# A helical minibinder against a restriction endonuclease

The site on this restriction endonuclease poses a mixed chemical problem. A helical stretch rich in alanine offers small nonpolar surfaces, while the neighboring loop carries lysine, arginine and exposed backbone. A binder has to cover the first without stranding the charges and polar groups of the second.

Target sequence: MFNTLIATAGEHRRELIELREDIQNVERKLCWHHRRISILEGDTPTDQVRASIAAMTWQTFERHVADLLRRDGCTDVVVRQARTDRGIDITGRAADGRSVAVQCKNRTGRVSVPSAEIQKFAGAARAIGQVDIALSVATCNFSSEAQAIADLSGVITVNRDELEAWSAGARLKALR

Starting binder: NLLDELTDEEYMEINKLAFEILAEYARENPEEYGVTEDMTDLEAFNKFYLKDEDGYYELGDKLIAEKRAEKAAQ

Co-folded model of the target and the binder:
Amino acid sequence: MFNTLIATAGEHRRELIELREDIQNVERKLCWHHRRISILEGDTPTDQVRASIAAMTWQTFERHVADLLRRDGCTDVVVRQARTDRGIDITGRAADGRSVAVQCKNRTGRVSVPSAEIQKFAGAARAIGQVDIALSVATCNFSSEAQAIADLSGVITVNRDELEAWSAGARLKALR
Amino acid sequence: NLLDELTDEEYMEINKLAFEILAEYARENPEEYGVTEDMTDLEAFNKFYLKDEDGYYELGDKLIAEKRAEKAAQ
């Protein structure tokens, strides 16, 4: 009886661990969907788009983002060659005339963009004067601290999953 | 810490190296990944990535760690 109780408790412990993992996966999916509807409009990405984004991590990521801006109606889109503007990689103008500045962060691995990169970008956007829309676009996630700083600074973040959706045809609400 | 952070150029170098390693690995294991002789490096890489996303990210983490260790030794 006692040994059977211990074996049953061990089976329940394993089941609880597996359920916790399943709950965490669902929570990640819900967080992604919630964030997607807050910053994107349009259809869900395909798996081929995901592979294409991963392949771009060694290419000129900035050109791809510039093409997405143009697709979403931005004009005067310039990929900056001289980084004298300190962390601003692309400038442009939304269809409604608002000025746009973009930071691009091309990363592999499971690293996250740290808050210092957001602070640097926000400072650079302020230094050039009137920037109506500030985007930080990454091929990875942003740390929770980076996201908190972005929210306080008025910087809109686009992480890997959102970039994949944007690349697949979804549109950024901030540009409308 | 900003002093420990890799530069954008260093990340691009790591991304390029990860691409080259995995495209070659997929070509060396063509039956496993469905790679044919007429595929470009990009197509071979995509075959690896779609089959083993975790392997792509694990290699990236390893290359980043190696670069950080190299910088710390200078």

All structures and binding outcomes here are computed, not measured. Each trial mutates the template, meaning the best design so far.

## Trial 1: Tyr11 to Phe, Met12 to Glu, Glu20 to Asp

Following these helix 1 mutations, the target is predicted to be bound better, and the variant becomes the template. Phe11 keeps tyrosine's packing on target Arg107 and adds target Val111, a suitable neighbor for a nonpolar ring. Met12 only grazes target Gln59, whereas Glu12 lies against target Trp58. Position 20 makes no lasting contact in either form. This trial alone cannot apportion the credit.

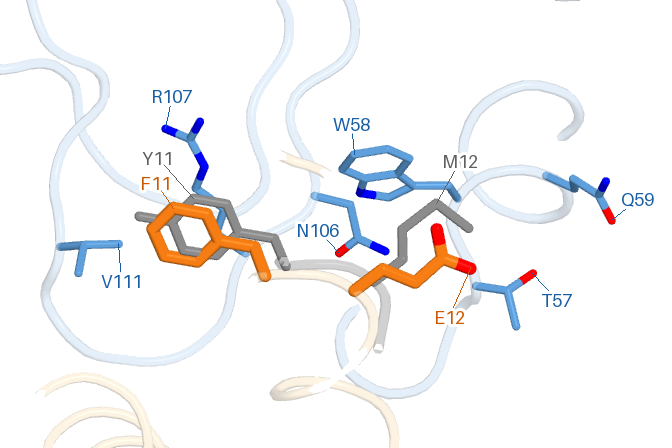
Tyr11 to Phe and Met12 to Glu near target Trp58, Arg107 and Val111, with old side chains gray, new ones orange and target residues blue. Throughout, dashed lines are the polar contacts of just the one model drawn; the discussion ignores those that don't recur across predictions.

## Trial 2: Glu12 to Arg, Glu53 to Lys, Tyr56 to Arg

Our calculations indicate that this trio strongly disfavors complex formation, leaving no reliable pose. In the template, Glu12 rests on target Trp58, Glu53 forms a salt bridge with target Arg50, and Tyr56 packs and hydrogen-bonds with target Ala54 and Thr108. Adding positive charge opposite an arginine-rich surface probably causes repulsion.

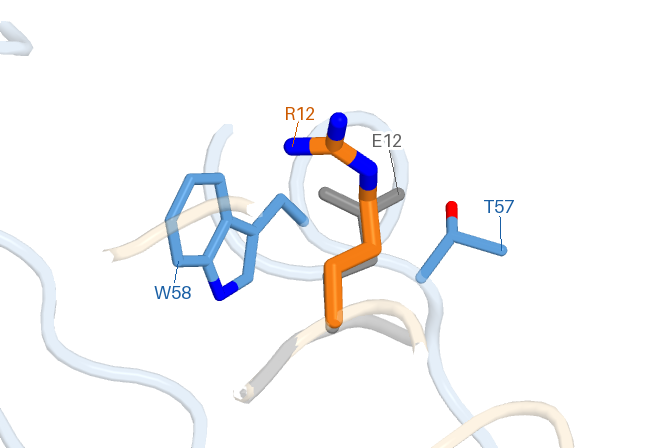
Glu12 to Arg, laid onto the template's pose, beside target Thr57 and Trp58.

## Trial 3: Asp61 to Trp

Asp61 to Trp pushes predicted binding sharply downward, and the binder cannot be placed with confidence. From helix 3, Asp61 engages target Arg110 through both a salt bridge and a backbone hydrogen bond. Tryptophan has no charge to offer and may be too bulky for this loop.

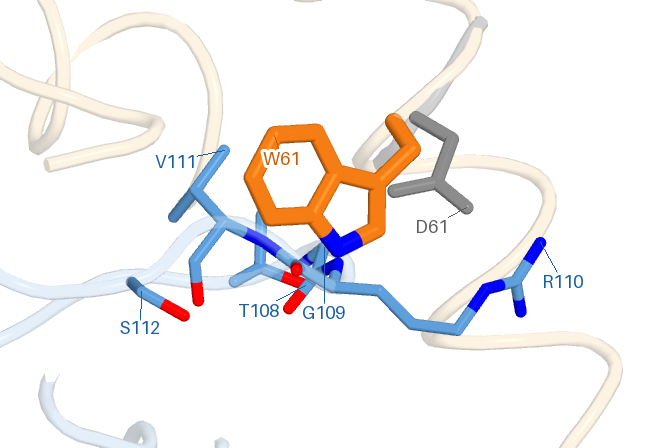
Asp61 to Trp, laid onto the template's pose, beside target Gly109, Arg110 and Val111.

## Trial 4: Tyr57 to His, Ile64 to Leu

With these helix 3 mutations, the target is expected to be bound far worse, with no dependable pose. Tyr57 covers target Gly109 and Arg110 and hydrogen-bonds to target Arg160, a span that the shorter histidine may not manage. Leu64 also reshapes the side chain that meets target Val111, so either could be responsible.

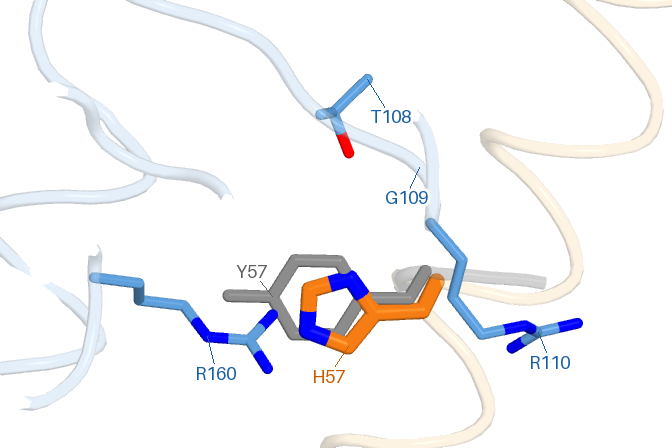
Tyr57 to His, laid onto the template's pose, with target Gly109, Arg110 and Arg160.

## Trial 5: Asp8 to Phe, Phe11 to Gly

The calculations weigh heavily against this pair and yield no trustworthy complex. Asp8 forms salt bridges with target Lys105 and Arg107, while Phe11 packs on that same arginine. Removing both the charge and the ring plausibly unmoors helix 1, which glycine may also destabilize.

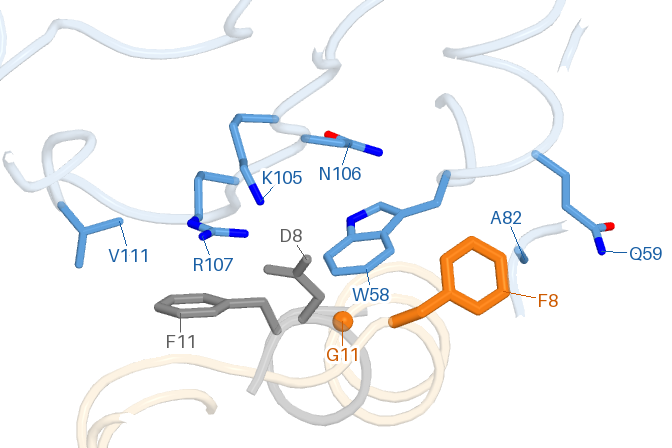
Asp8 to Phe and Phe11 to Gly near target Trp58, Lys105, Arg107 and Val111.

## Trial 6: Phe11 to Leu, Asn15 to Gln, Phe45 to Arg

Together, these mutations push predicted binding downward. Leu11 keeps target Arg107 but loses Val111. Gln15 gives up asparagine's backbone hydrogen bonds to target Asn106 and Thr108, bonding instead to the Asn106 side chain and the Met56 backbone. In helix 2, Arg45 bonds to the backbone of target Ala54 but loses Ala55. The pose shifts, and binder Tyr56 and Tyr57 lose hydrogen bonds, so the new polar contacts apparently fail to compensate.

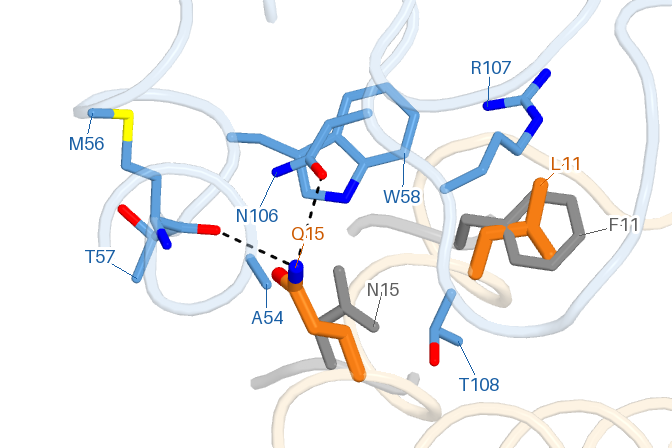
Asn15 to Gln and Phe11 to Leu near target Met56, Asn106, Arg107 and Thr108.

## Trial 7: Asp8 to Val, Gly60 to Tyr, Ile64 to Tyr

After these mutations, modelled binding is far worse than the template's, and the pose is unresolved. Valine cannot keep Asp8's salt bridges to target Lys105 and Arg107. The tyrosines may also crowd the target loop, where Gly60 brushes Thr108 and Gly109 and Ile64 meets Val111.

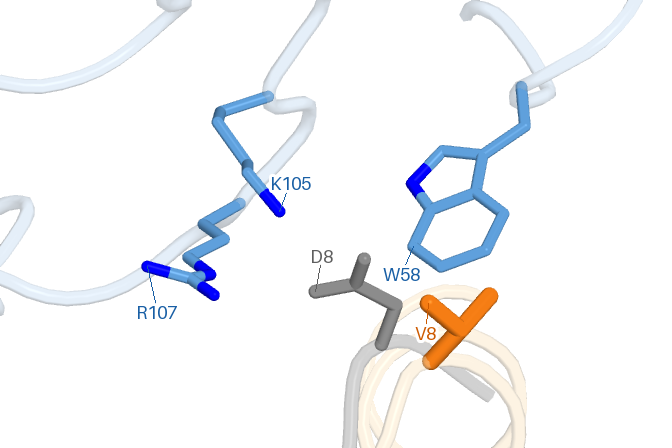
Asp8 to Val, laid onto the template's pose, with target Trp58, Lys105 and Arg107.

## Trial 8: Phe11 to Tyr

Our calculations indicate that Phe11 to Tyr is roughly neutral, and the template stays. The ring keeps target Arg107 but leaves Val111. As the pose shifts, binder Tyr49 gains a hydrogen bond to target Arg160, and Asp61 comes off target Gly109. Since this reversal costs little, the first trial's gain may owe more to its other mutations.

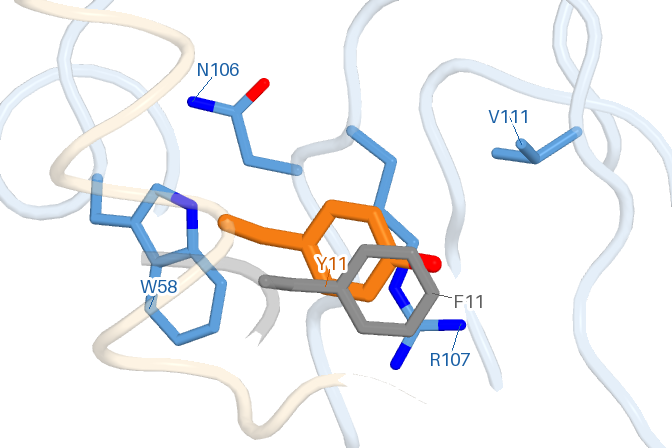
Phe11 to Tyr beside target Arg107 and Val111.

## Trial 9: Ile14 to Met, Tyr49 to Leu

This pair drives predicted binding steeply downward, and no credible pose emerges. Ile14 only skims target Thr108, but Tyr49 spreads across the target helix at Arg50, Ala51 and Ala54. Losing that flat ring is the likelier cause, though it is not tested alone.

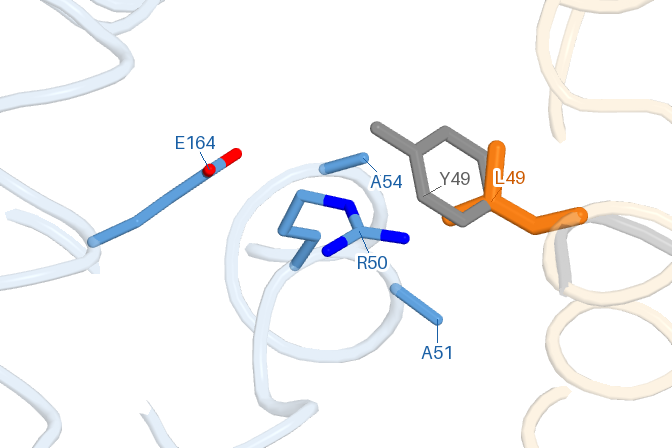
Tyr49 to Leu, laid onto the template's pose, with target Arg50, Ala51 and Ala54.

## Trial 10: Gly60 to Met

Following Gly60 to Met, the target is predicted to be bound better, and this becomes the template. The contacts do not explain the gain: Met60 hardly reaches target Thr108, and in the shifted pose binder Asn15 loses its backbone hydrogen bonds to target Asn106 and Thr108. Replacing glycine may simply steady helix 3.

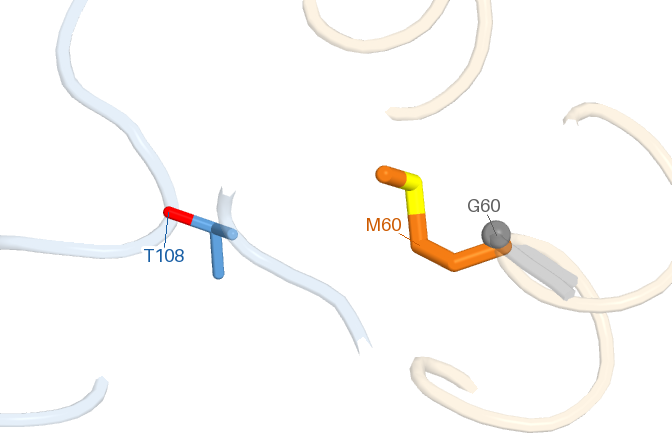
Gly60 to Met beside target Thr108, with the old binder laid onto the new pose.

## Trial 11: Asn29 to Ile, Met60 to Asn, Glu66 to Asn

In our calculations, this set strongly disfavors the complex, whose arrangement becomes uncertain. Binder Asn29, in a loop, and Glu66, in helix 3, have no persistent target contact, and Met60 has very little. Contacts offer no clear explanation, although asparagine is a poor helix former and could weaken helix 3.

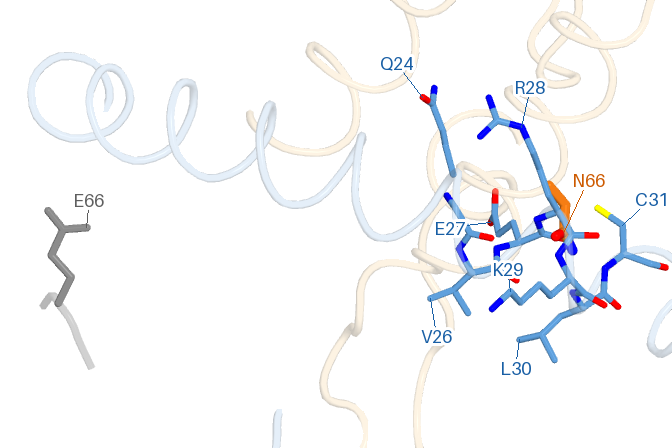
Glu66 to Asn, laid onto the template's pose, with target Gln24 through Cys31.

## Trial 12: Glu13 to Trp, Glu58 to Leu, Met60 to Leu

These mutations send predicted binding far downward, without a well-defined pose. Glu13 has no stable target contact, while Glu58 and Met60 only graze target Arg110 and Thr108, respectively. Lost contacts explain little, but shedding acidic groups may reduce attraction to this basic site.

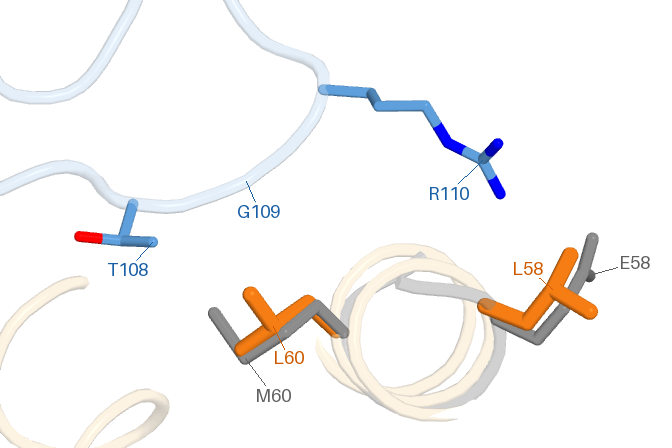
Glu58 to Leu and Met60 to Leu, laid onto the template's pose, beside target Thr108, Gly109 and Arg110.

## Trial 13: Phe11 to Tyr

With Phe11 to Tyr on the Met60 template, the target is expected to be bound about equally well, and Phe11 stays. Tyrosine here retains both target Arg107 and Val111, while a shift brings binder Asp8 onto target Trp58. The hydroxyl appears to matter little.

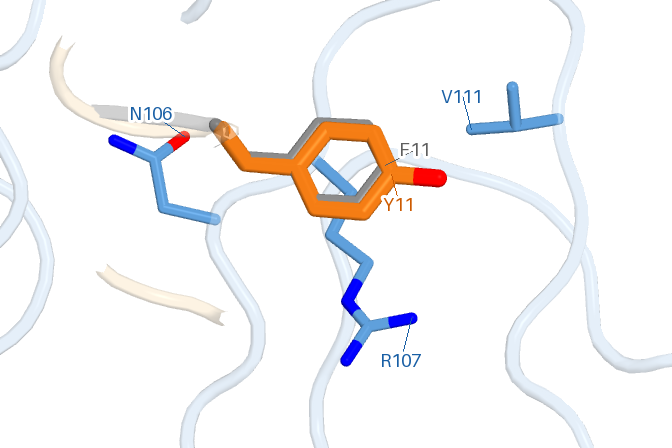
Phe11 to Tyr with target Asn106, Arg107 and Val111, the old binder laid onto the new pose.

## Trial 14: Leu17 to Ala, Asn46 to Val

Our calculations indicate that this pair favors complex formation, and both mutations enter the template. In helix 2, Val46 packs on target Ala51, a nonpolar partner that asparagine scarcely reaches. In helix 1, Ala17 gives up leucine's contact with target Ala9. The pose shifts, bringing binder Thr40 onto target Cys31 and Leu42 onto target Trp32 and Arg35. This wider footprint may explain the gain, though neither mutation is isolated.

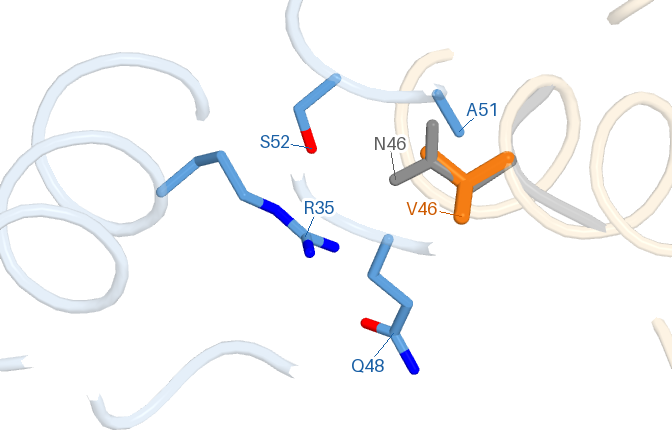
Asn46 to Val near target Arg35, Gln48, Ala51 and Ser52, with the old binder laid onto the new pose.

## Trial 15: Phe45 to Met, Leu50 to Gln, Met60 to Thr

This combination pushes modelled binding sharply downward. Phe45 covers target Ala54 and Ala55, but Met45 only brushes Ala55. Position 50 moves from target Asp47 and Gln48 to Ala51, and position 60 from target Gly109 to Thr108. Binder Asn15 gains hydrogen bonds in the shifted pose, but Glu12, Phe19 and Leu42 lose packing. Polar gains again seem a poor exchange for nonpolar coverage.

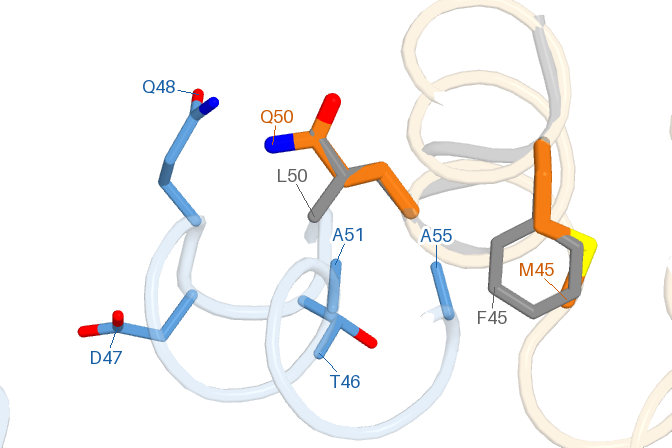
Leu50 to Gln and Phe45 to Met near target Asp47, Gln48, Ala51 and Ala55, with the old binder laid onto the new pose.

## Trial 16: Tyr49 to Trp, Glu58 to Arg

Following these mutations, predicted binding is far worse, and no pose is convincing. Like leucine earlier, tryptophan may be the wrong shape to replace Tyr49 against target Arg50, Ala51 and Ala54. Arg58 also puts positive charge near target Arg110, so the cause remains ambiguous.

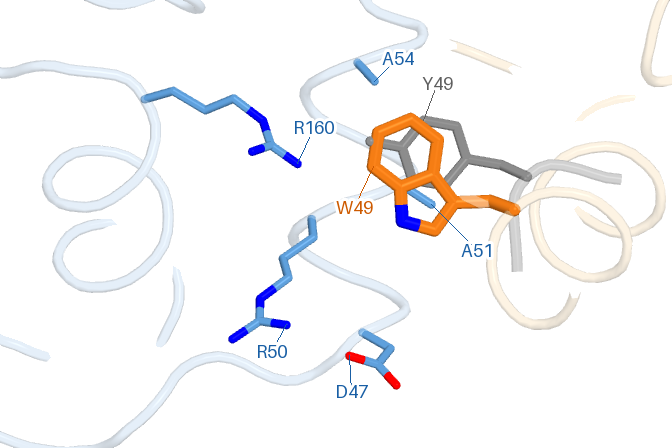
Tyr49 to Trp with target Asp47, Arg50, Ala51, Ala54 and Arg160.

## Trial 17: Asn15 to Tyr

Our calculations indicate that Asn15 to Tyr strongly disfavors the complex and leaves its geometry in doubt. In this template, Asn15 hydrogen-bonds to the backbone of target Asn106. A large ring probably cannot fit where that compact amide sits.

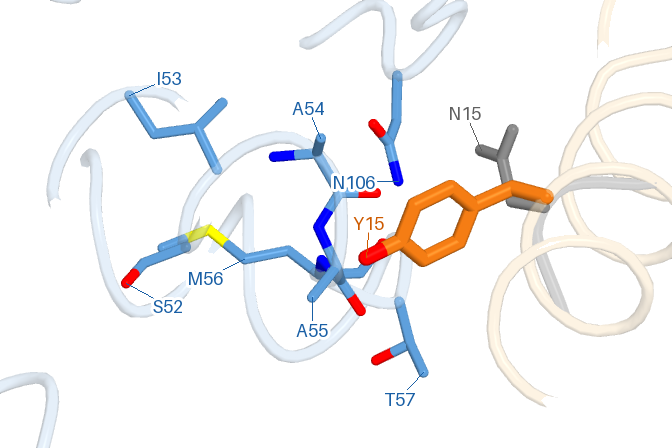
Asn15 to Tyr, laid onto the template's pose, with target Ala54, Ala55, Met56 and Asn106.

## What this target wants from a binder

The best design comes from trial 14 and carries Phe11, Glu12, Ala17, Asp20, Val46 and Met60. It is predicted to bind far better than the start, with a confidently modelled interface.

Final binder: NLLDELTDEEFEEINKAAFDILAEYARENPEEYGVTEDMTDLEAFVKFYLKDEDGYYELMDKLIAEKRAEKAAQ

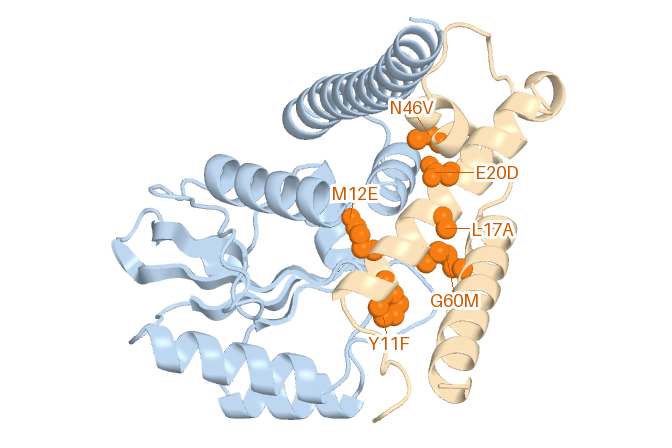
The final complex, with the target pale blue, the binder pale orange and side chains that differ from the start as orange spheres.

The predictions favor acidic binder residues opposite the target's positive charges: Asp8 at Lys105 and Arg107, Glu53 at Arg50 and Arg160, and Asp61 at Arg110. Along the target loop, they favor a compact amide at binder position 15, Phe or Tyr at 11, and Met over Gly at 60. Binder Tyr56 and Tyr57 combine broad packing with polar tips, and Glu12 lies against target Trp58.

On the target's alanine-rich helix, the favored designs use nonpolar and aromatic side chains at Phe45, Val46, Tyr49 and Leu50, with Leu42 extending the interface to target Trp32. The predictions argue against added positive charge, bulky rings at positions 15 and 61, and trading packing for scattered hydrogen bonds. The warnings about 15 and 61 rest on single mutations, while the others are inferred from combinations.